# Fitting a nanobody to the helices of an HPt domain

The surface this nanobody covers is mostly helical and rich in glutamate, with a tyrosine and a pair of isoleucines among the acidic side chains. It belongs to an HPt domain-containing protein from a Turicibacter species, and the sequence shown may be just one domain of that protein. All structures and binding outcomes here come from computation, not experiment.

Target sequence: MMENFSLKLHINSIVVEQLPQLIESNMDEAIRTVHTIKGLAGQLGADELYEYSRELETALKEDEAHEDILSIFMEEFMEVMDELARIEGWKIG

Starting nanobody: QVQLQESGGGLVQAGGSLRLSCAASGQTSSINLMGWFRQAPGKEREFVALIRWSNGRTYYADSVQGRFTISRDNAETTVYLQMNSLKPEDTAVYYCAAITQGASIRAEYYDYWGQGTQVTVSS

Modelled complex:
């Protein structure tokens, strides 16, 4: 049951890696990406990722300084992905 | 309720190091995150570092990444901030803070605050 949300997070990982560039080139798409990750985090019970996604989404929508929360969001996303890989949902190499 | 007390501030020359401590007391089992914020004269309070109590995960503001290290004492409810390679722009009052529910880097979401300790970095 967790596998569907895990796969959706994995598919989004490439977009998350490019998020700093996306914020510069297409803010609407950046906001949609963060919103999607927030929803998936909520479904997975990844509470920290959910909260940091919410703060990042708010900062982007309100055109606030976002450098710190973006870095933290990306780090927490990768930590969640690493945890999922350890429980055999994903083989990254 | 949780009480927080900072210590370790002082005057140091640029390039130097300081270690801040934050002792937590009271109902400390309710703490989810602890962190450090700082406020320079004429500026708003800004995030410096945080540590998640349950798993020890740490995050830093970009301006201090690689120079500051937040840590905790496993046996005590004490959090430390090791500050290396200090710069004049690190001059501020440093505050320890704790949040019981959720996670945030915004000061307004932290429930408990220490009184602050002054760090002054001379050039």
């Amino acid at each position: 049951m967790m596998e569907n949300f895990s796969l959706k997070l994995h598919i989004n990982s490439i977009v998350v890696e490019q998020l700093p560039q996306l914020i510069e080139s297409n803010m609407d798409e950046a906001i949609r990406t963060v919103h999607t990750i927030k929803g998936l985090a909520g479904q997975l019970g990844a509470d920290e990722l959910y909260e940091y996604s919410r703060e990042l989404e708010t900062a982007l929508k309100e055109d606030e300084a976002h450098e710190d929360i973006l870095s933290i969001f990306m780090e927490e996303f990768m930590e969640v992905m690493d945890e999922l890989a350890r429980i055999e949902g994903w083989k990254i190499g | 309720q949780v009480q927080l007390q900072e210590s370790g501030g002082g005057l140091v020359q640029a390039g130097g190091s300081l270690r801040l401590s934050c002792a937590a007391s009271g109902q400390t089992s309710s703490i989810n995150l602890m962190g450090w914020f700082r406020q320079a004269p004429g500026k708003e309070r800004e995030f410096v570092a945080l540590i998640r109590w349950s798993n020890g995960r740490t995050y830093y503001a970009d301006s201090v990444q690689g120079r500051f290290t937040i840590s905790r004492d496993n046996a005590e409810t004490t959090v430390y901030l090791q500050m290396n390679s200090l710069k004049p722009e690190d001059t501020a009052v440093y505050y320890c803070a704790a949040i019981t529910q959720g996670a945030s880097i915004r000061a307004e979401y932290y429930d408990y605050w220490g009184q602050g300790t002054q760090v002054t970095v001379s050039s």

The nanobody meets the target through its CDR2 and CDR3 loops and part of its framework. Each design is made from the baseline, the best design so far, and compared with it. The starting nanobody is the first baseline.

## The flank of CDR3 and the CDR2 contacts

What does Y109K, an edit in CDR3, do to binding?

Prediction: Y109K is predicted to boost binding and joins the baseline. The old tyrosine only grazes target Glu55. The lysine sits near target Arg54, a like charge, while binder Ala103 gains a contact with target Glu48. Extra positive charge may suit this acidic surface overall, though no new salt bridge explains the gain.

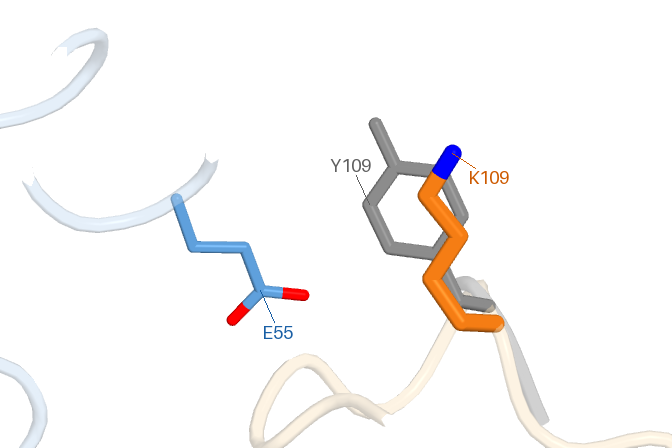
Y109K beside target Glu55, with the old side chain in gray, the new one in orange and the target in blue. In every panel, a dashed line is a polar contact in that particular model; some don't hold up in repeat predictions, and the text doesn't count them.

What happens when R57S, T58L and Y59R are made together in CDR2?

Prediction: This design comes out far behind, with no reliable placement on the target. In the baseline, binder Arg57 forms a salt bridge with target Glu75, which binder Thr58 only brushes. Binder Tyr59 lies against target Tyr52, Ile72, Glu75 and Glu76, and hydrogen-bonds to Glu76. Losing the bridge and the ring is a plausible cause, but the edits cannot be judged separately.

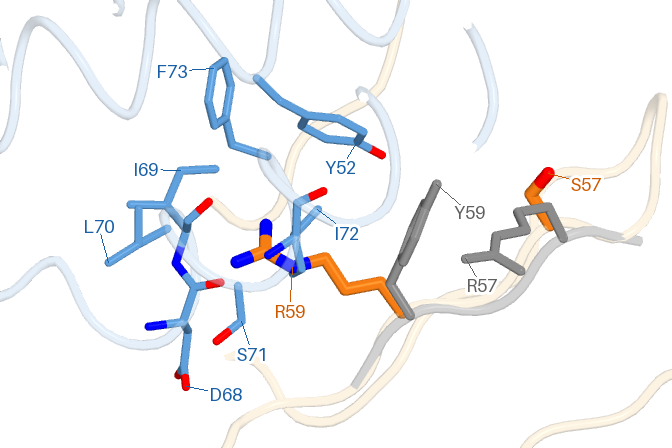
Y59R and R57S overlaid on the baseline pose, near target Tyr52 and the stretch from Asp68 to Phe73.

How does the CDR3 edit K109P fare?

Prediction: K109P is expected to give a much weaker binder, and no convincing complex emerges. Proline removes the positive charge near target Arg54 and also restricts the backbone. Either the lost charge or an altered loop shape could be responsible.

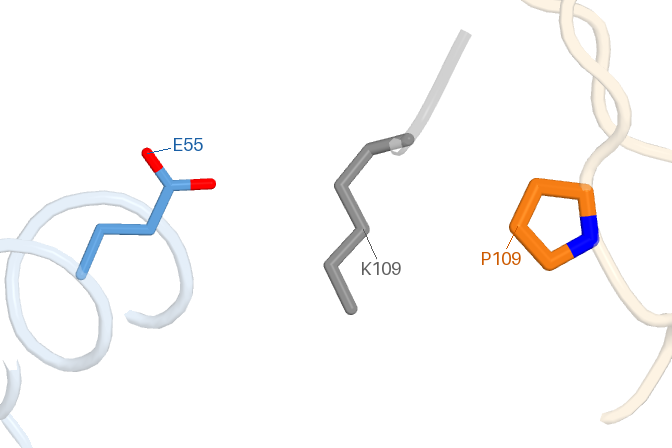
K109P overlaid on the baseline pose, with target Glu55.

## Around target Tyr52 and along CDR3

What follows from adding a hydroxyl group to CDR3 with A103S?

Prediction: A103S is predicted to diminish binding sharply. The alanine rests against target Glu48, Glu51 and Tyr52, whereas the serine design has no dependable pose. This spot may prefer a nonpolar group, since a hydroxyl is costly to shield from water unless it finds a partner.

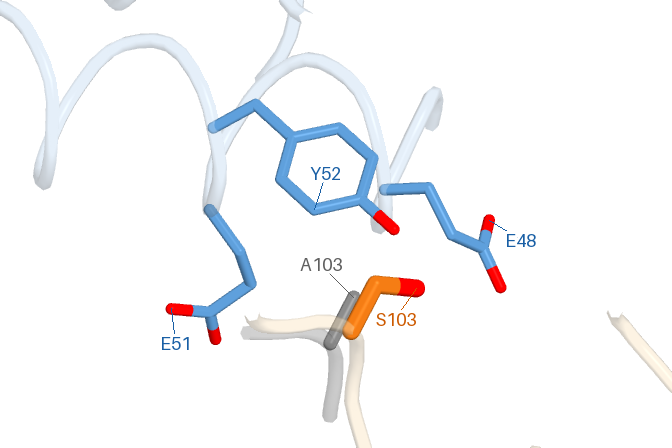
A103S superimposed on the baseline pose, among target Glu48, Glu51 and Tyr52.

How does L33M, in CDR1, compare with the baseline?

Prediction: L33M comes out far behind in the prediction. Leucine and methionine both make only glancing contact with target Tyr52. Elsewhere, binder Arg52 loses a salt bridge to target Glu76, and binder Tyr59 loses its packing against target Glu75 and Glu76. Binder Phe47 gains a contact with target Asp68, so the edit may shift the nanobody at the expense of CDR2.

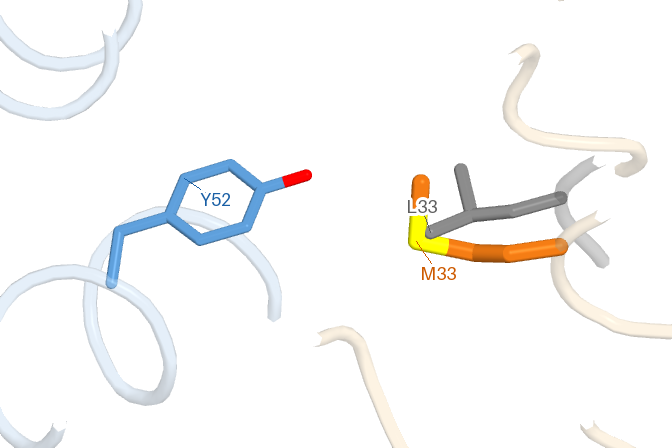
L33M next to target Tyr52.

What is the effect of A107S in CDR3?

Prediction: The A107S design is expected to be a stronger binder, and the baseline now carries both Y109K and A107S. Neither alanine nor serine keeps a steady contact with the target, so the contacts do not explain the gain.

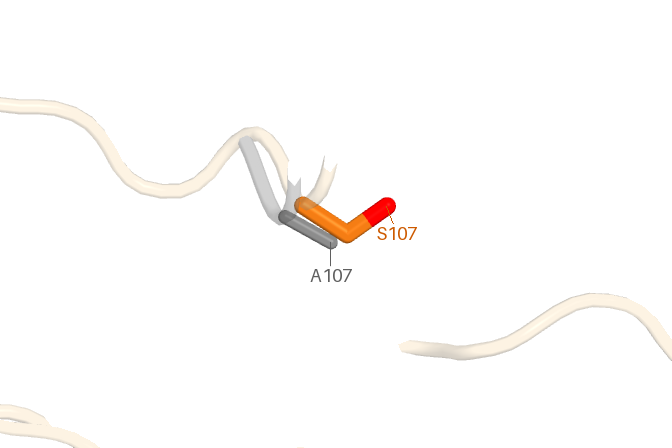
A107S, with no target residue near enough to draw.

What does a branched side chain, introduced by A103V, do in CDR3?

Prediction: A103V is predicted to diminish binding greatly. The alanine's contacts with target Glu48, Glu51 and Tyr52 give way to an uncertain pose. Valine is also nonpolar, but its extra bulk may fit poorly among the neighbors it has in this baseline.

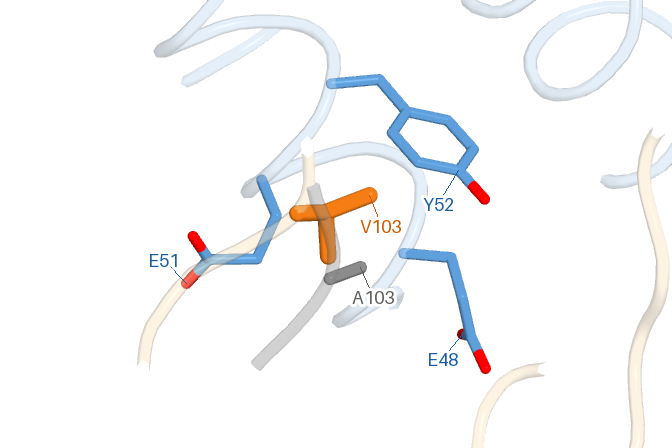
A103V with target Glu48, Glu51 and Tyr52.

Where does S107P, also in CDR3, leave the design?

Prediction: S107P puts it far behind in the prediction. Like the serine, the proline has no lasting contact with the target, yet binder Tyr59 loses its hydrogen bond to the backbone of target Glu76. A constrained CDR3 backbone may change how the rest of the nanobody sits.

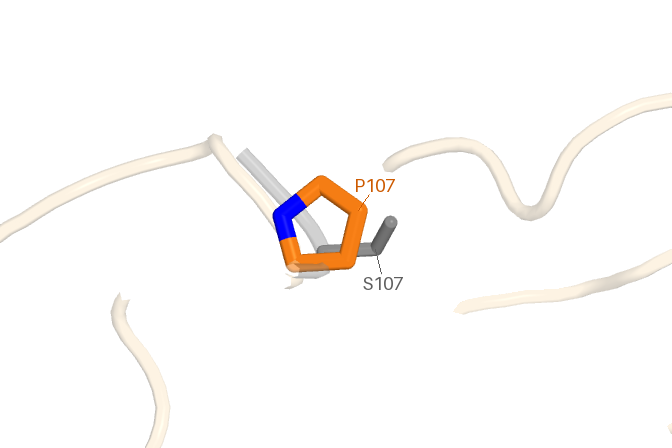
S107P, with no target residue close enough to show.

How does the interface respond to R52H in CDR2?

Prediction: R52H leaves predicted binding about level, and the baseline keeps its arginine. That arginine lies against target Glu48 and forms salt bridges with Glu48 and Glu76. Histidine gives up the bridges but still touches Glu48, and it adds packing and a hydrogen bond with target Tyr52. Binder Ala103 loses its contact with Glu48. The gains and losses appear to cancel.

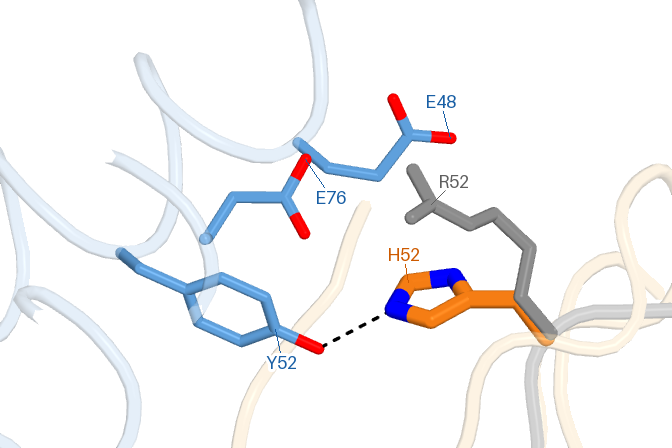
R52H with target Glu48, Tyr52 and Glu76.

What comes of combining R52H, A103V and S107P?

Prediction: The combination is expected to be a far weaker binder and cannot be placed reliably. It removes the salt bridges of binder Arg52, enlarges the side chain facing target Glu51 and Tyr52, and constrains CDR3. Both A103V and S107P are damaging alone, so either or both could account for the result.

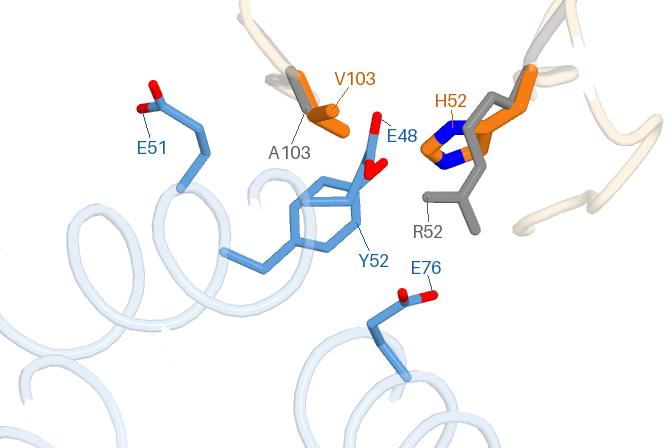
A103V and R52H overlaid on the baseline pose, with target Glu48, Glu51, Tyr52 and Glu76.

## The loops across the acidic helices

How does a design with L33Y in CDR1 and R57H and Y59H in CDR2 perform?

Prediction: It comes out far behind, with no trustworthy pose. Binder Leu33 has little contact to lose, but Arg57 pairs with target Glu79 in this baseline, and Tyr59 spans target Tyr52, Ile72, Glu75 and Glu76. Histidine is shorter than either CDR2 residue and mostly uncharged, so it may replace neither well. L33Y could also contribute.

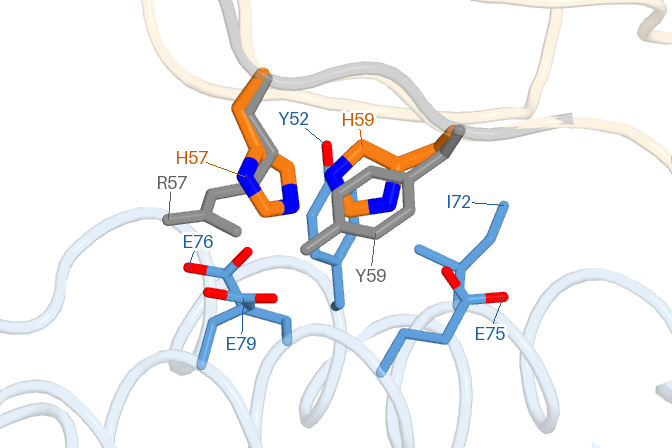
Y59H and R57H superimposed on the baseline pose, with target Tyr52, Ile72, Glu75, Glu76 and Glu79.

What does the CDR2 edit R57Y do by itself?

Prediction: R57Y is predicted to diminish binding severely, leaving the pose unresolved. The arginine both rests against target Glu79 and forms a salt bridge with it. Tyrosine offers bulk without charge, which suggests that a long, positive side chain matters here.

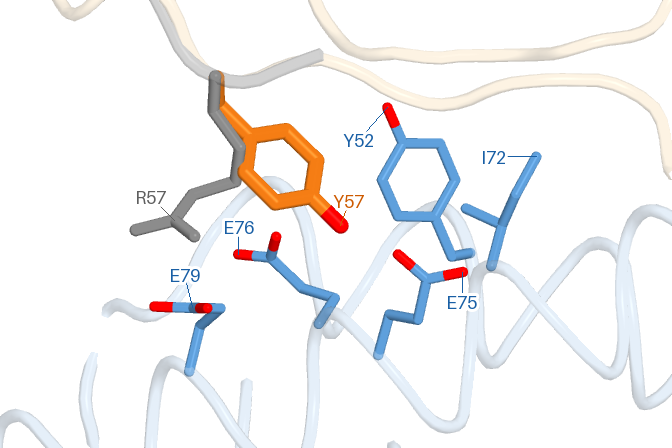
R57Y overlaid on the baseline pose, with target Tyr52, Ile72, Glu75, Glu76 and Glu79.

What if CDR3 takes G102E, A103M and R106W at once?

Prediction: This design is expected to be a much weaker binder and finds no clear placement. Binder Gly102 skims target Glu51, so a glutamate there could be repelled. Methionine may crowd the site of binder Ala103. Tryptophan cannot reproduce the salt bridge to target Glu64 made by binder Arg106, which also lies along target Glu55. Any of these could contribute.

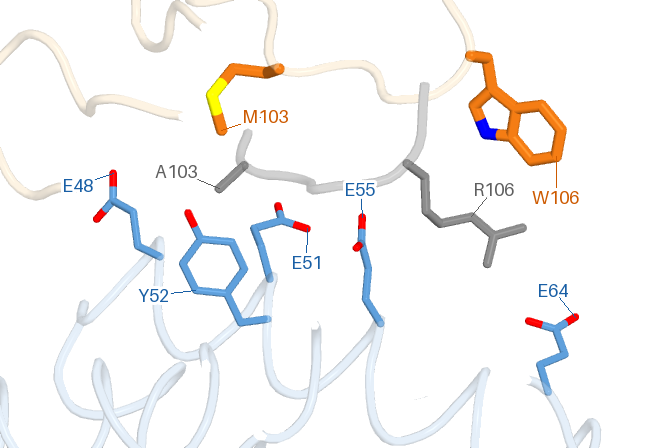
R106W and A103M laid over the baseline pose, with target Glu48, Glu51, Tyr52, Glu55 and Glu64.

How does L33P in CDR1 affect the design?

Prediction: L33P comes out behind, though by less than L33M does. The leucine's faint contact with target Tyr52 disappears. Binder Tyr59 loses its packing against target Glu76 and its hydrogen bond to that residue's backbone, and binder Asp62 loses contact with target Glu67. Position 33 again seems to influence contacts beyond its own.

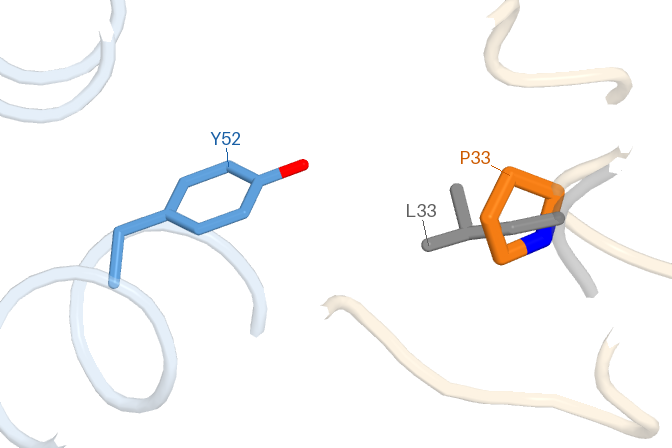
L33P near target Tyr52.

What happens with glutamine in CDR2, through R52Q?

Prediction: R52Q is predicted to diminish binding steeply, and the arrangement of the complex becomes uncertain. Glutamine cannot form the arginine's salt bridges with target Glu48 and Glu76. Histidine loses them too and stays level, so its ring's contacts with target Tyr52 may provide compensation that glutamine lacks.

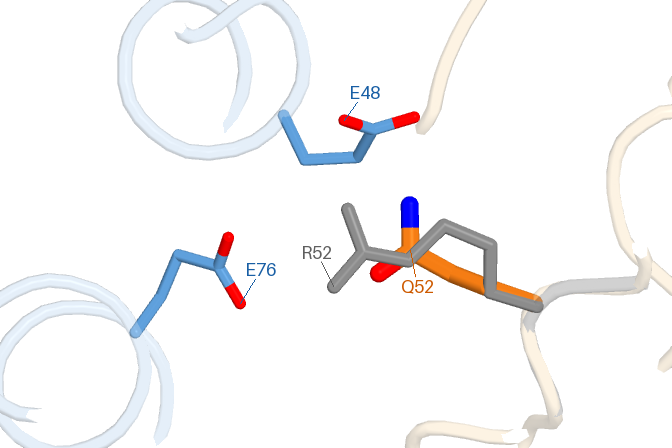
R52Q overlaid on the baseline pose, with target Glu48 and Glu76.

What is the joint effect of A103D, R106L and K109G in CDR3?

Prediction: The design falls far behind in the prediction and has no reliable pose. Aspartate puts a negative charge where alanine meets target Glu48 and Glu51. Leucine removes the salt bridge to target Glu64, and glycine replaces a lysine that lightly touches target Glu55. Each edit makes the loop more negative against an acidic surface, a likely burden, though their separate costs are unknown.

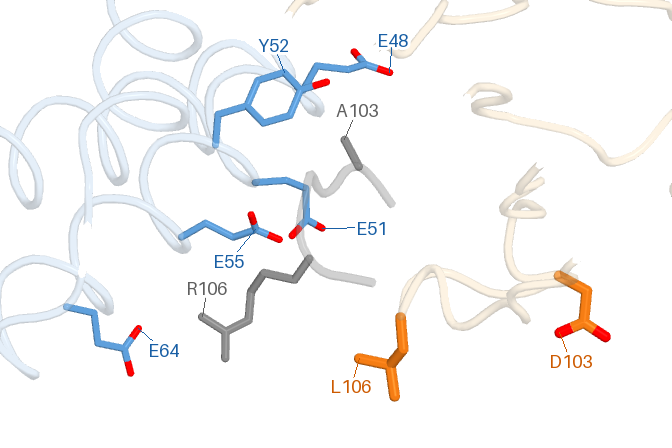
R106L and A103D superimposed on the baseline pose, with target Glu48, Glu51, Tyr52, Glu55 and Glu64.

How does I105H, in the middle of CDR3, compare?

Prediction: I105H is expected to give a far weaker binder, with no convincing fit to the target. The isoleucine nestles against target Asp68, Ile69 and Ile72 while its backbone hydrogen-bonds to target Glu55. A flat, polar histidine probably suits this partly hydrophobic patch less well.

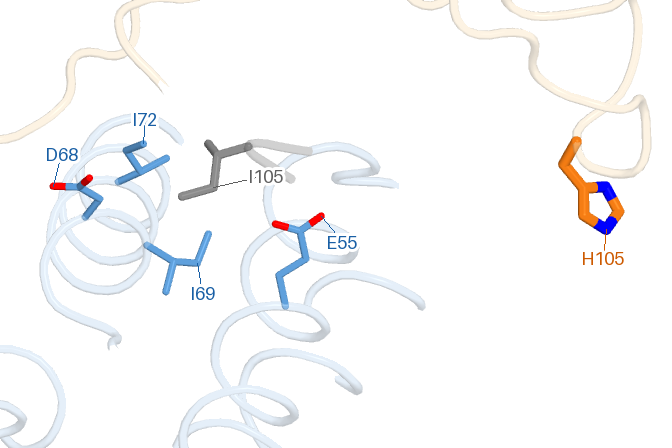
I105H overlaid on the baseline pose, with target Glu55, Asp68, Ile69 and Ile72.

What results from editing all three CDRs with L33E, R52H and A103V?

Prediction: Together these edits are predicted to boost binding, and all three enter the baseline. Binder Glu33 hydrogen-bonds to target Tyr52, which the leucine only grazes. Binder His52 trades the arginine's salt bridges for packing and a hydrogen bond with the same tyrosine, and still touches target Glu48. Binder Val103 keeps the alanine's contacts with target Glu48, Glu51 and Tyr52, although binder Ile105 loses contact with target Ile72.

On its own, R52H is neutral and A103V is strongly unfavorable, so the edits appear to depend on one another as they gather around target Tyr52. L33E is never tested alone, and the gain belongs to the combination.

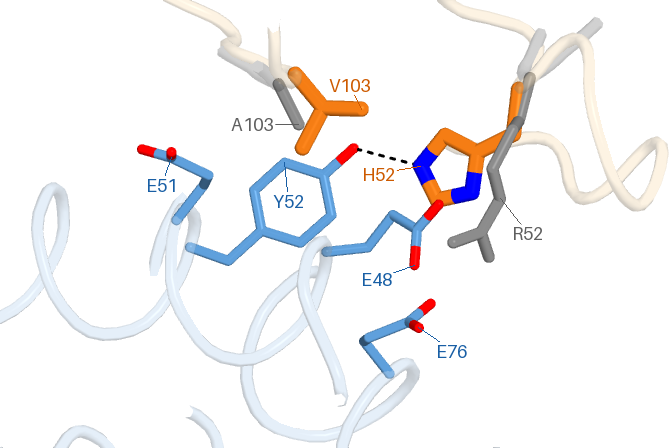
A103V and R52H with target Glu48, Glu51, Tyr52 and Glu76.

## The whole interface

The best design carries L33E, R52H, A103V, A107S and Y109K. It is expected to be a much stronger binder than the starting nanobody, and its interface is modelled with confidence.

Final nanobody: QVQLQESGGGLVQAGGSLRLSCAASGQTSSINEMGWFRQAPGKEREFVALIHWSNGRTYYADSVQGRFTISRDNAETTVYLQMNSLKPEDTAVYYCAAITQGVSIRSEKYDYWGQGTQVTVSS

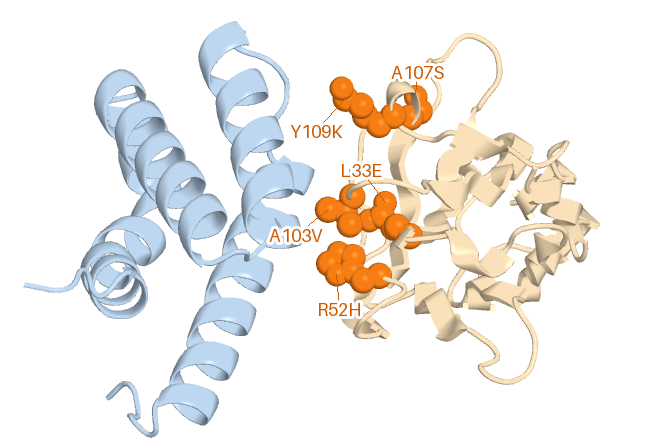
The final complex, with the target in pale blue, the binder in pale orange and the side chains that differ from the start as orange spheres.

The predictions favor a binder that surrounds target Tyr52 and reaches nearby glutamates with long, positive side chains. Around the tyrosine, they prefer binder Glu33, His52 and Val103 as a set, combining hydrogen bonds with close packing. Binder Arg57 pairs with target Glu76 and Glu79, and binder Arg106 with target Glu64.

They also favor keeping an aromatic hydrogen-bond donor at binder position 59 and an aliphatic side chain at 105. Binder Phe47, Asp62 and Ser104 contact target Ile72, Ser71 and Glu55 respectively, but alternatives there are untested. At the margin, binder Ser107 and Lys109 help for reasons their own contacts leave unclear.

The predictions argue against proline at binder positions 33, 107 and 109, and against Met33, Gln52, Tyr57, Ser103 and His105. Designs that remove Tyr59 or Arg106 also fare badly, though always alongside other edits. Charge and size need to be judged in context: an added glutamate can be part of a favored design on this acidic target, and a valine that is costly alone can fit once its neighbors change.